Interviewer: A tyrosine on a loop stands out at this site on NmtR, an HTH-type transcriptional regulator. Here are the sequences, each numbered sequentially.

Target: MGHGVEGRNRPSAPLDSQAAAQVASTLQALATPSRLMILTQLRNGPLPVTDLAEAIGMEQSAVSHQLRVLRNLGLVVGDRAGRSIVYSLYDTHVAQLLDEAIYHSEHLHLGLSDRHPSAG

Starting nanobody: QVQLQESGGGLVQPGGSLRLSCAASGSISDNSRYGWYRQTPGNQRELVATINSYGLAFYADSLKGRFTISRENAENTVYLQMNSLKPEDTAIYYCKYLQILSPRSFADYWGQGTQVTVSS

Backbone model:
């Protein structure tokens, strides 16, 4: 009897040069503190620009600009709700990527070994 | 194509509760998003709540605390629990499904609506 293994689909092959560039482009888009603040706030739930800007303490125009970039990169999606747009993370994969980055950063900060990684 | 069927509307006294359901069929993706909107005669549809593919929700400010959106992914069904109903909640309630084809390509699908009437 195996233990209660939670399945995660791992990519089955190493990345070739083109695929590596595509993945690197995605990771590079995340490598900005203001973008991470926006994305992790959206991890808590969908928000319009005004609420998001208030929550993270940024100017609304700056948040709106970053959201347009993030949308074009496939990291967020906007849903029109009357006169405003309600933004959220593009999918569960983006949410999981953010979670794992935060967990790993916290692990390094606390000096703890990586415990209970998702069993594959 | 996606088809949506709302149910659960009806007549209820002030202070009462109703639970609306919306069953989705057709080409439903894993990255699915749903919303509830409502409309009174002579007015545009207004947002009530949205829920993203991993179960996080946004609510219109005036409805916070009284309404709860939820989803059951195995059944492709979204719900709206409506508590402490007031006469001003009287409206036709519509379900919306947002189909995401790509980061910049979306389609909206709407149900036919279900009437909610709150009166003594």
């Amino acid at each position: 009897m195996g233990h209660g293994v939670e399945g995660r689909n791992r990519p089955s092959a190493p990345l070739d040069s083109q695929a590596a560039a595509q993945v690197a482009s995605t990771l590079q888009a995340l490598a900005t503190p203001s973008r991470l603040m926006i994305l992790t706030q959206l991890r808590n739930g969908p928000l319009p620009v005004t609420d998001l800007a208030e929550a993270i303490g940024m100017e609304q125009s700056a948040v709106s600009h970053q959201l347009r970039v993030l949308r074009n990169l496939g990291l967020v999606v906007g849903d029109r709700a009357g006169r405003s747009i309600v933004y959220s993370l593009y999918d569960t994969h983006v949410a999981q990527l953010l979670d794992e980055a935060i967990y790993h950063s916290e692990h390094l900060h606390l000096g703890l070994s990586d415990r209970h990684p998702s069993a594959g | 194509q996606v088809q949506l069927q709302e149910s659960g509307g009806g007549l209820v006294q002030p202070g009462g509760s109703l639970r609306l359901s919306c069953a989705a069929s057709g080409s439903i993706s894993d990255n699915s998003r749903y919303g509830w909107y409502r409309q009174t005669p002579g007015n545009q549809r207004e947002l009530v709540a949205t829920i993203n593919s991993y179960g996080l929700a946004f609510y219109a400010d005036s409805l916070k605390g009284r309404f709860t959106i939820s989803r059951e992914n195995a059944e492709n069904t979204v719900y709206l629990q409506m508590n402490s109903l007031k006469p001003e909640d009287t409206a036709i309630y519509y379900c919306k499904y947002l189909q995401i084809l790509s980061p910049r390509s979306f389609a909206d699908y709407w149900g036919q609506g279900t009437q909610v009437t709150v009166s003594s």

What surrounds that tyrosine?

Designer: The target's Tyr90 adjoins strands carrying Val77, Asp79 and Ser88, with the Pro46 loop further along the site. All structures and binding effects here, however plausible, are computed rather than measured.

Interviewer: The first trial is F58V, in CDR2, where the binder's Phe58 rests against the target's Pro46, Pro48 and Val86. Is it predicted to bind better?

Designer: No, worse, and no reliable pose emerges. Valine is probably too short to cover that nonpolar patch.

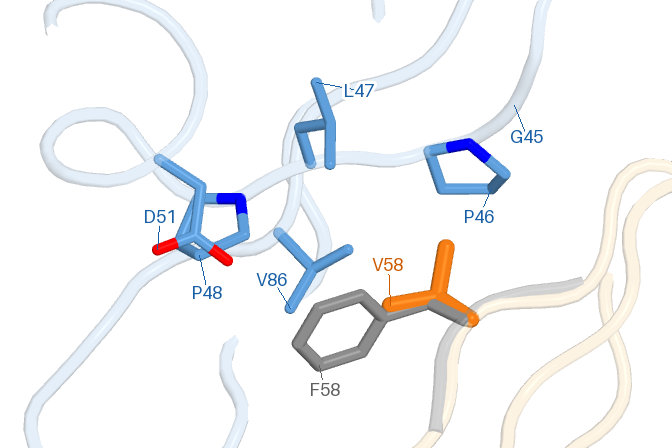
F58V overlaid on the earlier pose, with the old side chain gray, the new one orange and target residues, including Pro46, Pro48 and Val86, blue. Each close-up shows one of several predicted models, with close polar atoms joined by dashes; the description keeps to bonds found in a majority of the models.

Interviewer: P103G replaces a CDR3 proline lying against the target's Gly74 and Tyr90. What is the net effect?

Designer: A predicted loss, with the placement uncertain. Glycine removes the ring and likely loosens the loop.

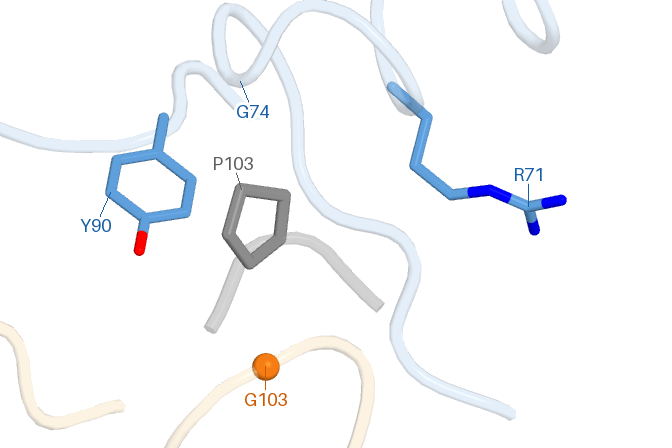
P103G overlaid on the earlier pose, near the target's Gly74 and Tyr90.

Interviewer: Ser102, next door, only grazes the target's Tyr90. How does S102N fare?

Designer: About equally in the prediction, so serine stays. Asparagine also just brushes Tyr90, suggesting this position contributes little.

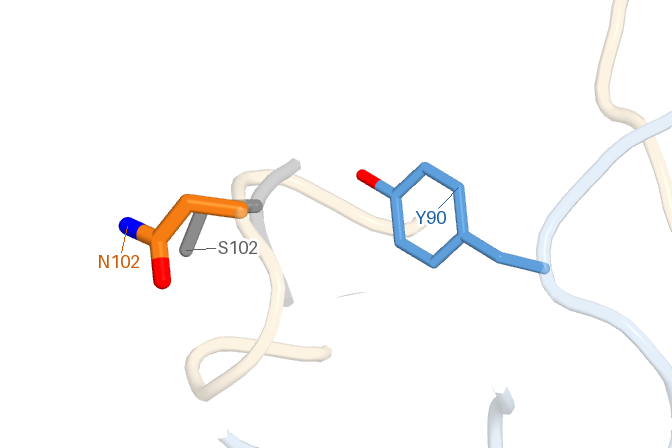
S102N beside the target's Tyr90.

Interviewer: Ile100 in CDR3 nestles against the target's Val77 and Tyr90. Is I100L expected to improve on it?

Designer: No, it is predicted worse, without a dependable pose. Leucine is equally large and greasy but branches differently, so shape seems to matter.

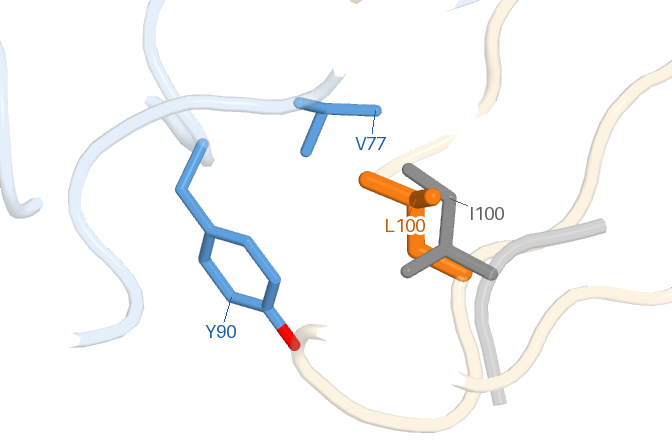
I100L with the target's Val77 and Tyr90.

Interviewer: What does R104Y do, given that this CDR3 arginine hardly reaches the target's Asn72?

Designer: It brings a computed loss and an unsettled pose. That faint contact doesn't explain the result.

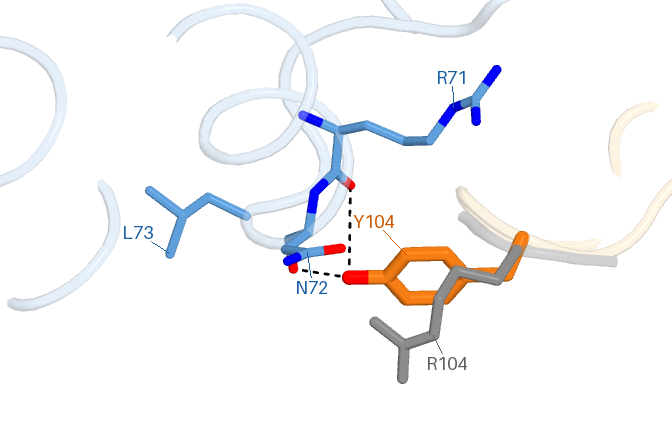
R104Y near the target's Arg71, Asn72 and Leu73.

Interviewer: Phe106 in CDR3 leans on the target's Val77. How does F106R compare?

Designer: It fares better in the prediction and becomes the baseline. Arginine hydrogen-bonds to the backbone of the target's Gly78, and the binder's Asp108 no longer sits close to the target's Asp79. The new bond and reduced repulsion between acids may both help.

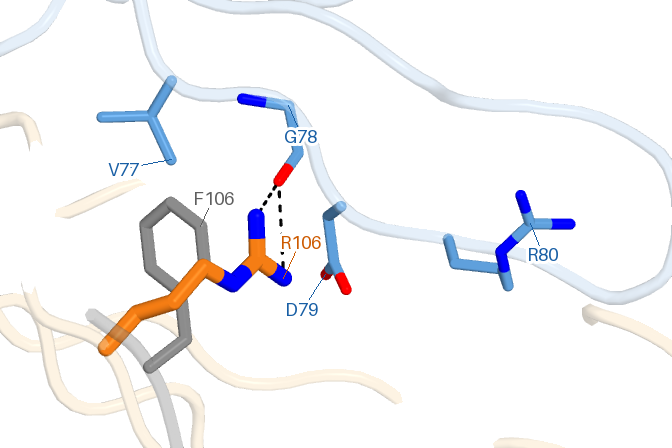
F106R beside the target's Val77, Gly78 and Asp79.

Interviewer: Ile100 still meets the target's Val77 and Tyr90. Is I100F predicted to be the better binder?

Designer: No, far worse, with no convincing placement. Since leucine also loses, I infer a snug space that suits isoleucine and cannot take a ring.

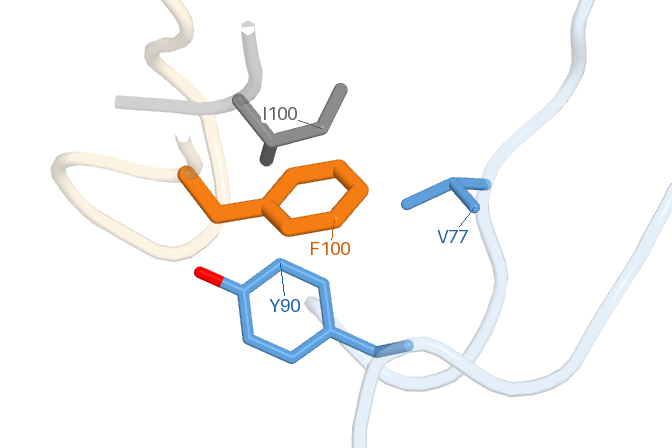
I100F with the target's Val77 and Tyr90.

Interviewer: R106W replaces the arginine bonded to the target's Gly78 backbone. What is the net result?

Designer: A predicted loss, and the pose is doubtful. Both aromatics trail arginine here, so a flexible, positive hydrogen-bond donor seems better suited near the target's Asp79.

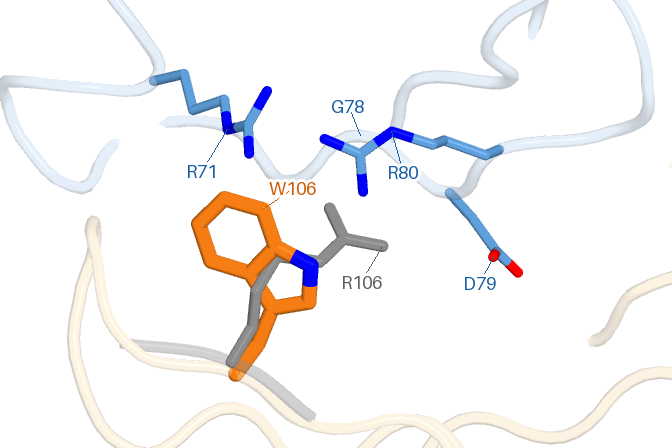
R106W near the target's Gly78, Asp79 and Arg80.

Interviewer: How does F58E fare, putting an acid where phenylalanine covers the target's Pro46, Pro48 and Val86?

Designer: Far worse in the prediction, with no trustworthy pose. Like valine, glutamate lacks the broad ring, and it would probably also bury a charge near the target's Asp51.

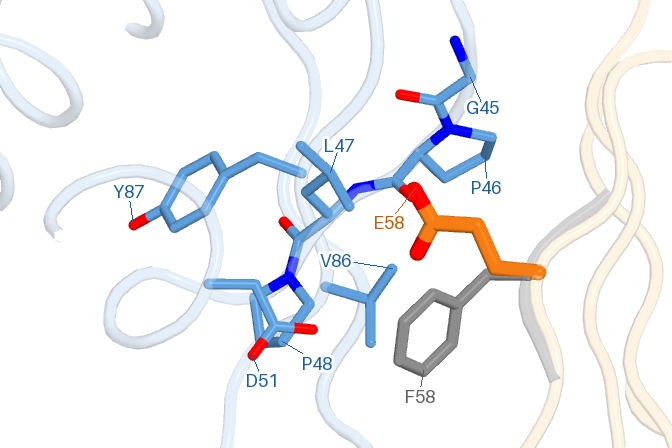
F58E overlaid on the earlier pose, near the target's Pro46, Pro48, Asp51 and Val86.

Interviewer: Leu56 in CDR2 lies against the target's Gly45. Does L56Y give better predicted binding?

Designer: No, worse, and its position on the target is unclear. Glycine lets a partner approach the backbone closely, perhaps leaving too little room for tyrosine.

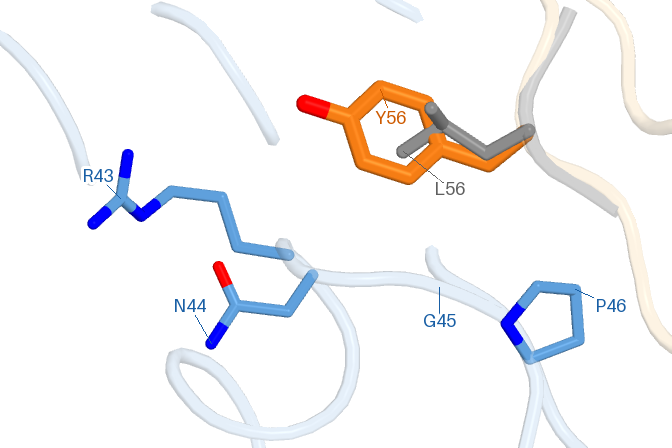
L56Y beside the target's Asn44, Gly45 and Pro46.

Interviewer: Asn31 in CDR1 hydrogen-bonds to the backbone of the target's Tyr90. What is the effect of N31T?

Designer: A large predicted loss, with no reliable pose. Threonine is polar too, but shorter, and probably cannot reproduce the amide's bond.

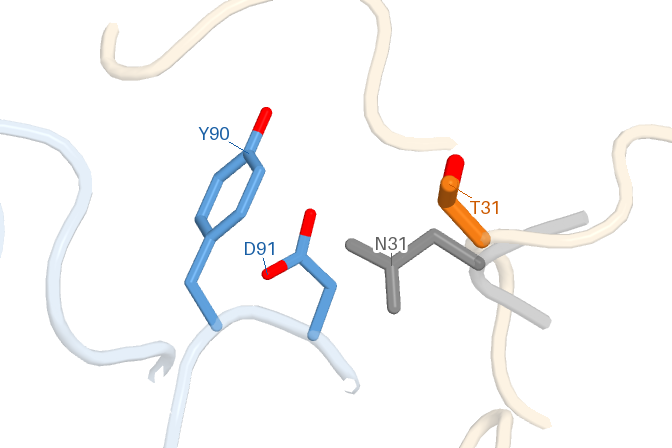
N31T with the target's Tyr90 and Asp91.

Interviewer: Tyr54 in CDR2 touches the target's Asp91, Thr92 and Ala95. How does Y54L compare?

Designer: It is predicted to fare better and becomes the baseline. Leucine keeps Thr92 and Ala95 and trades Asp91 for Leu89. A compact nonpolar side chain seems to fit better at the start of this helix.

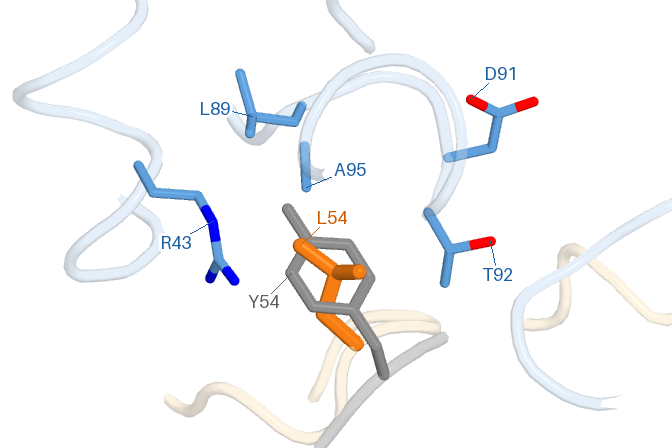
Y54L among the target's Leu89, Asp91, Thr92 and Ala95.

Interviewer: Arg33 in CDR1 lies along the target's Val77 and hydrogen-bonds to Ser88 and the backbone of Leu89 and Tyr90. Is R33M predicted to do better?

Designer: No, far worse, and no clear pose forms. Methionine can mimic arginine's greasy stem, but presumably cannot replace the bonds made by its tip.

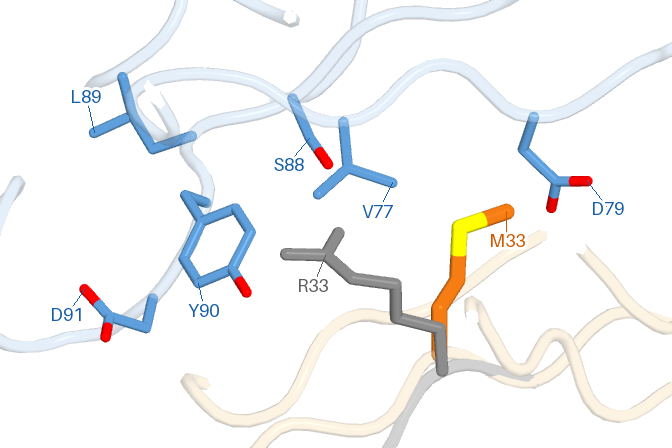
R33M overlaid on the earlier pose, near the target's Val77, Ser88, Leu89 and Tyr90.

Interviewer: Asn31, bonded to the target's Tyr90 backbone, also rests on Asp91. What does N31M change overall?

Designer: Predicted binding falls. Methionine keeps the Asp91 contact but loses the hydrogen bond. Together with threonine, that suggests the amide is what counts.

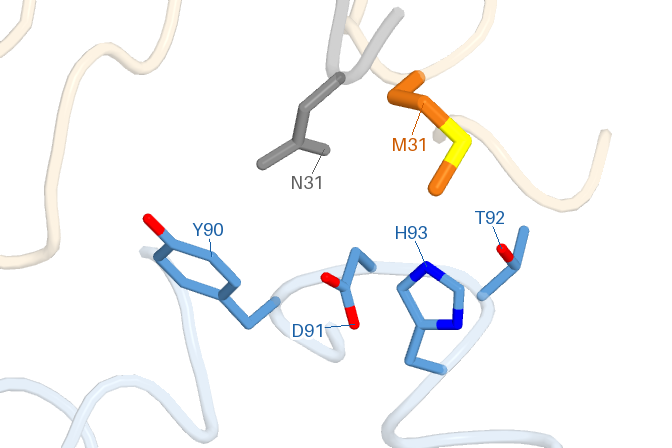
N31M near the target's Tyr90 and Asp91.

Interviewer: Leu54 sits against the target's Leu89, Thr92 and Ala95. How does L54P fare?

Designer: Worse, by prediction. Proline holds no lasting contact with the target. It probably lacks the reach, and may distort the loop.

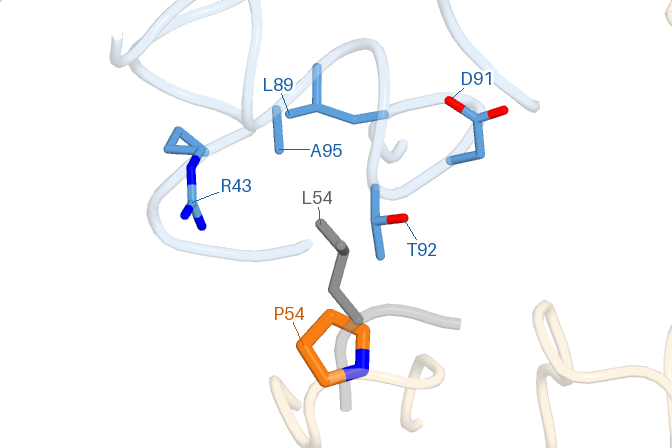
L54P with the target's Leu89, Thr92 and Ala95.

Interviewer: Is L54S, replacing that same leucine, expected to bind better?

Designer: No, the prediction is worse. Serine merely skims the target's Thr92. With tyrosine, proline and serine all behind leucine, this spot appears to prefer medium nonpolar bulk.

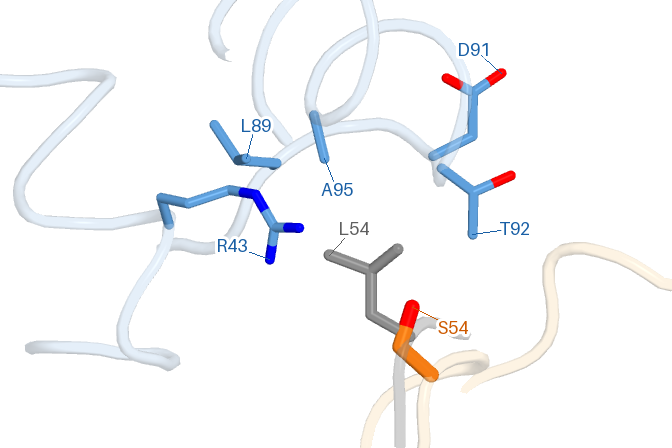
L54S with the target's Leu89, Thr92 and Ala95.

Interviewer: Asn52 in CDR2 rests against the target's Ser88. What is the net effect of N52D?

Designer: A large predicted gain, making it the baseline. Aspartate touches Pro46 as well as Ser88. The binder's Tyr37 gains contact with the target's Ala81, Leu56 with Asn44, and Phe58 with Leu47, while Leu54 loses Leu89. The interface seems to reseat, though no salt bridge appears at position 52 to explain why the charge helps.

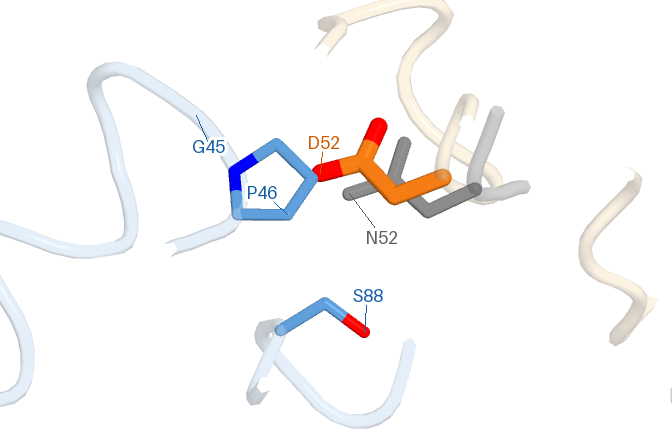
N52D beside the target's Pro46 and Ser88.

Interviewer: How does D52P fare, replacing that aspartate against the target's Pro46 and Ser88?

Designer: Far worse in the prediction, so aspartate stays. Proline touches the same residues, while the binder's Tyr37 loses the target's Ala81. Contacts explain little here, and the lost charge or a constrained backbone may be responsible.

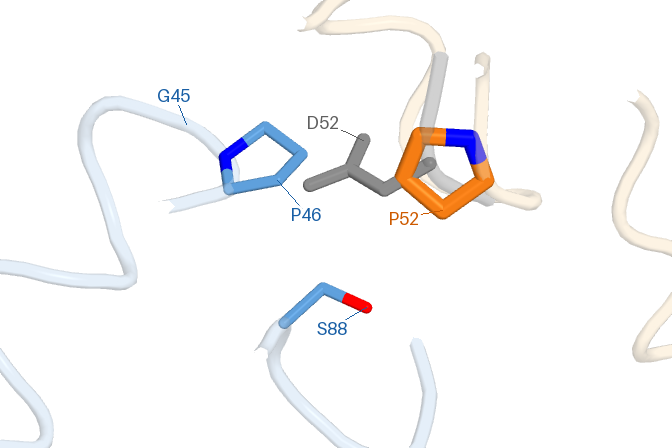
D52P beside the target's Pro46 and Ser88.

Interviewer: Which design is best overall?

Designer: The one carrying N52D+Y54L+F106R. It is predicted to bind far better than the start, with moderate confidence in its interface.

Final nanobody: QVQLQESGGGLVQPGGSLRLSCAASGSISDNSRYGWYRQTPGNQRELVATIDSLGLAFYADSLKGRFTISRENAENTVYLQMNSLKPEDTAIYYCKYLQILSPRSRADYWGQGTQVTVSS

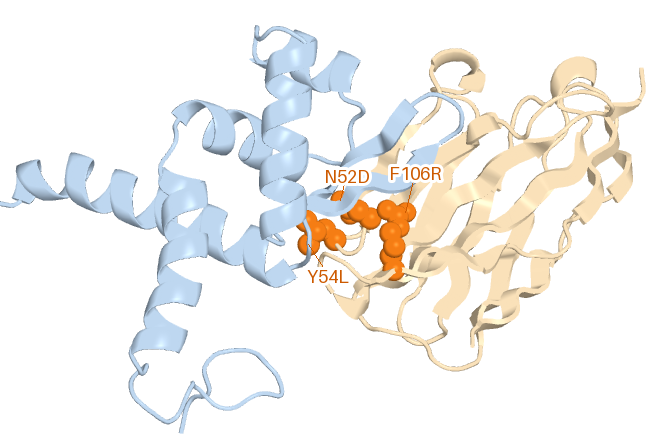
The final complex, target pale blue and binder pale orange, with the side chains changed by N52D+Y54L+F106R as orange spheres.

Interviewer: What does this target want from a binder?

Designer: The predictions favor hydrogen bonds to its exposed backbone, from the binder's Asn31 to Tyr90, Arg33 to Leu89 and Tyr90, and Arg106 to Gly78. The binder's Lys96 also forms a salt bridge with the target's Asp79, and Tyr37 bonds to the Arg80 backbone, though neither is varied here.

They also favor closely matched nonpolar shapes: the binder's Phe58 over the target's Pro46 and Pro48, Ile100 and Pro103 around Tyr90, Leu54 against Thr92 and Ala95, and Leu56 against Gly45. Aspartate is preferred at binder position 52, beside the target's Ser88.

On the binder, they argue against aromatics at 56, 100, 104 and 106, small residues at 54, 58 and 103, an acid at 58, proline at 52, and giving up the hydrogen bonds at 31 and 33.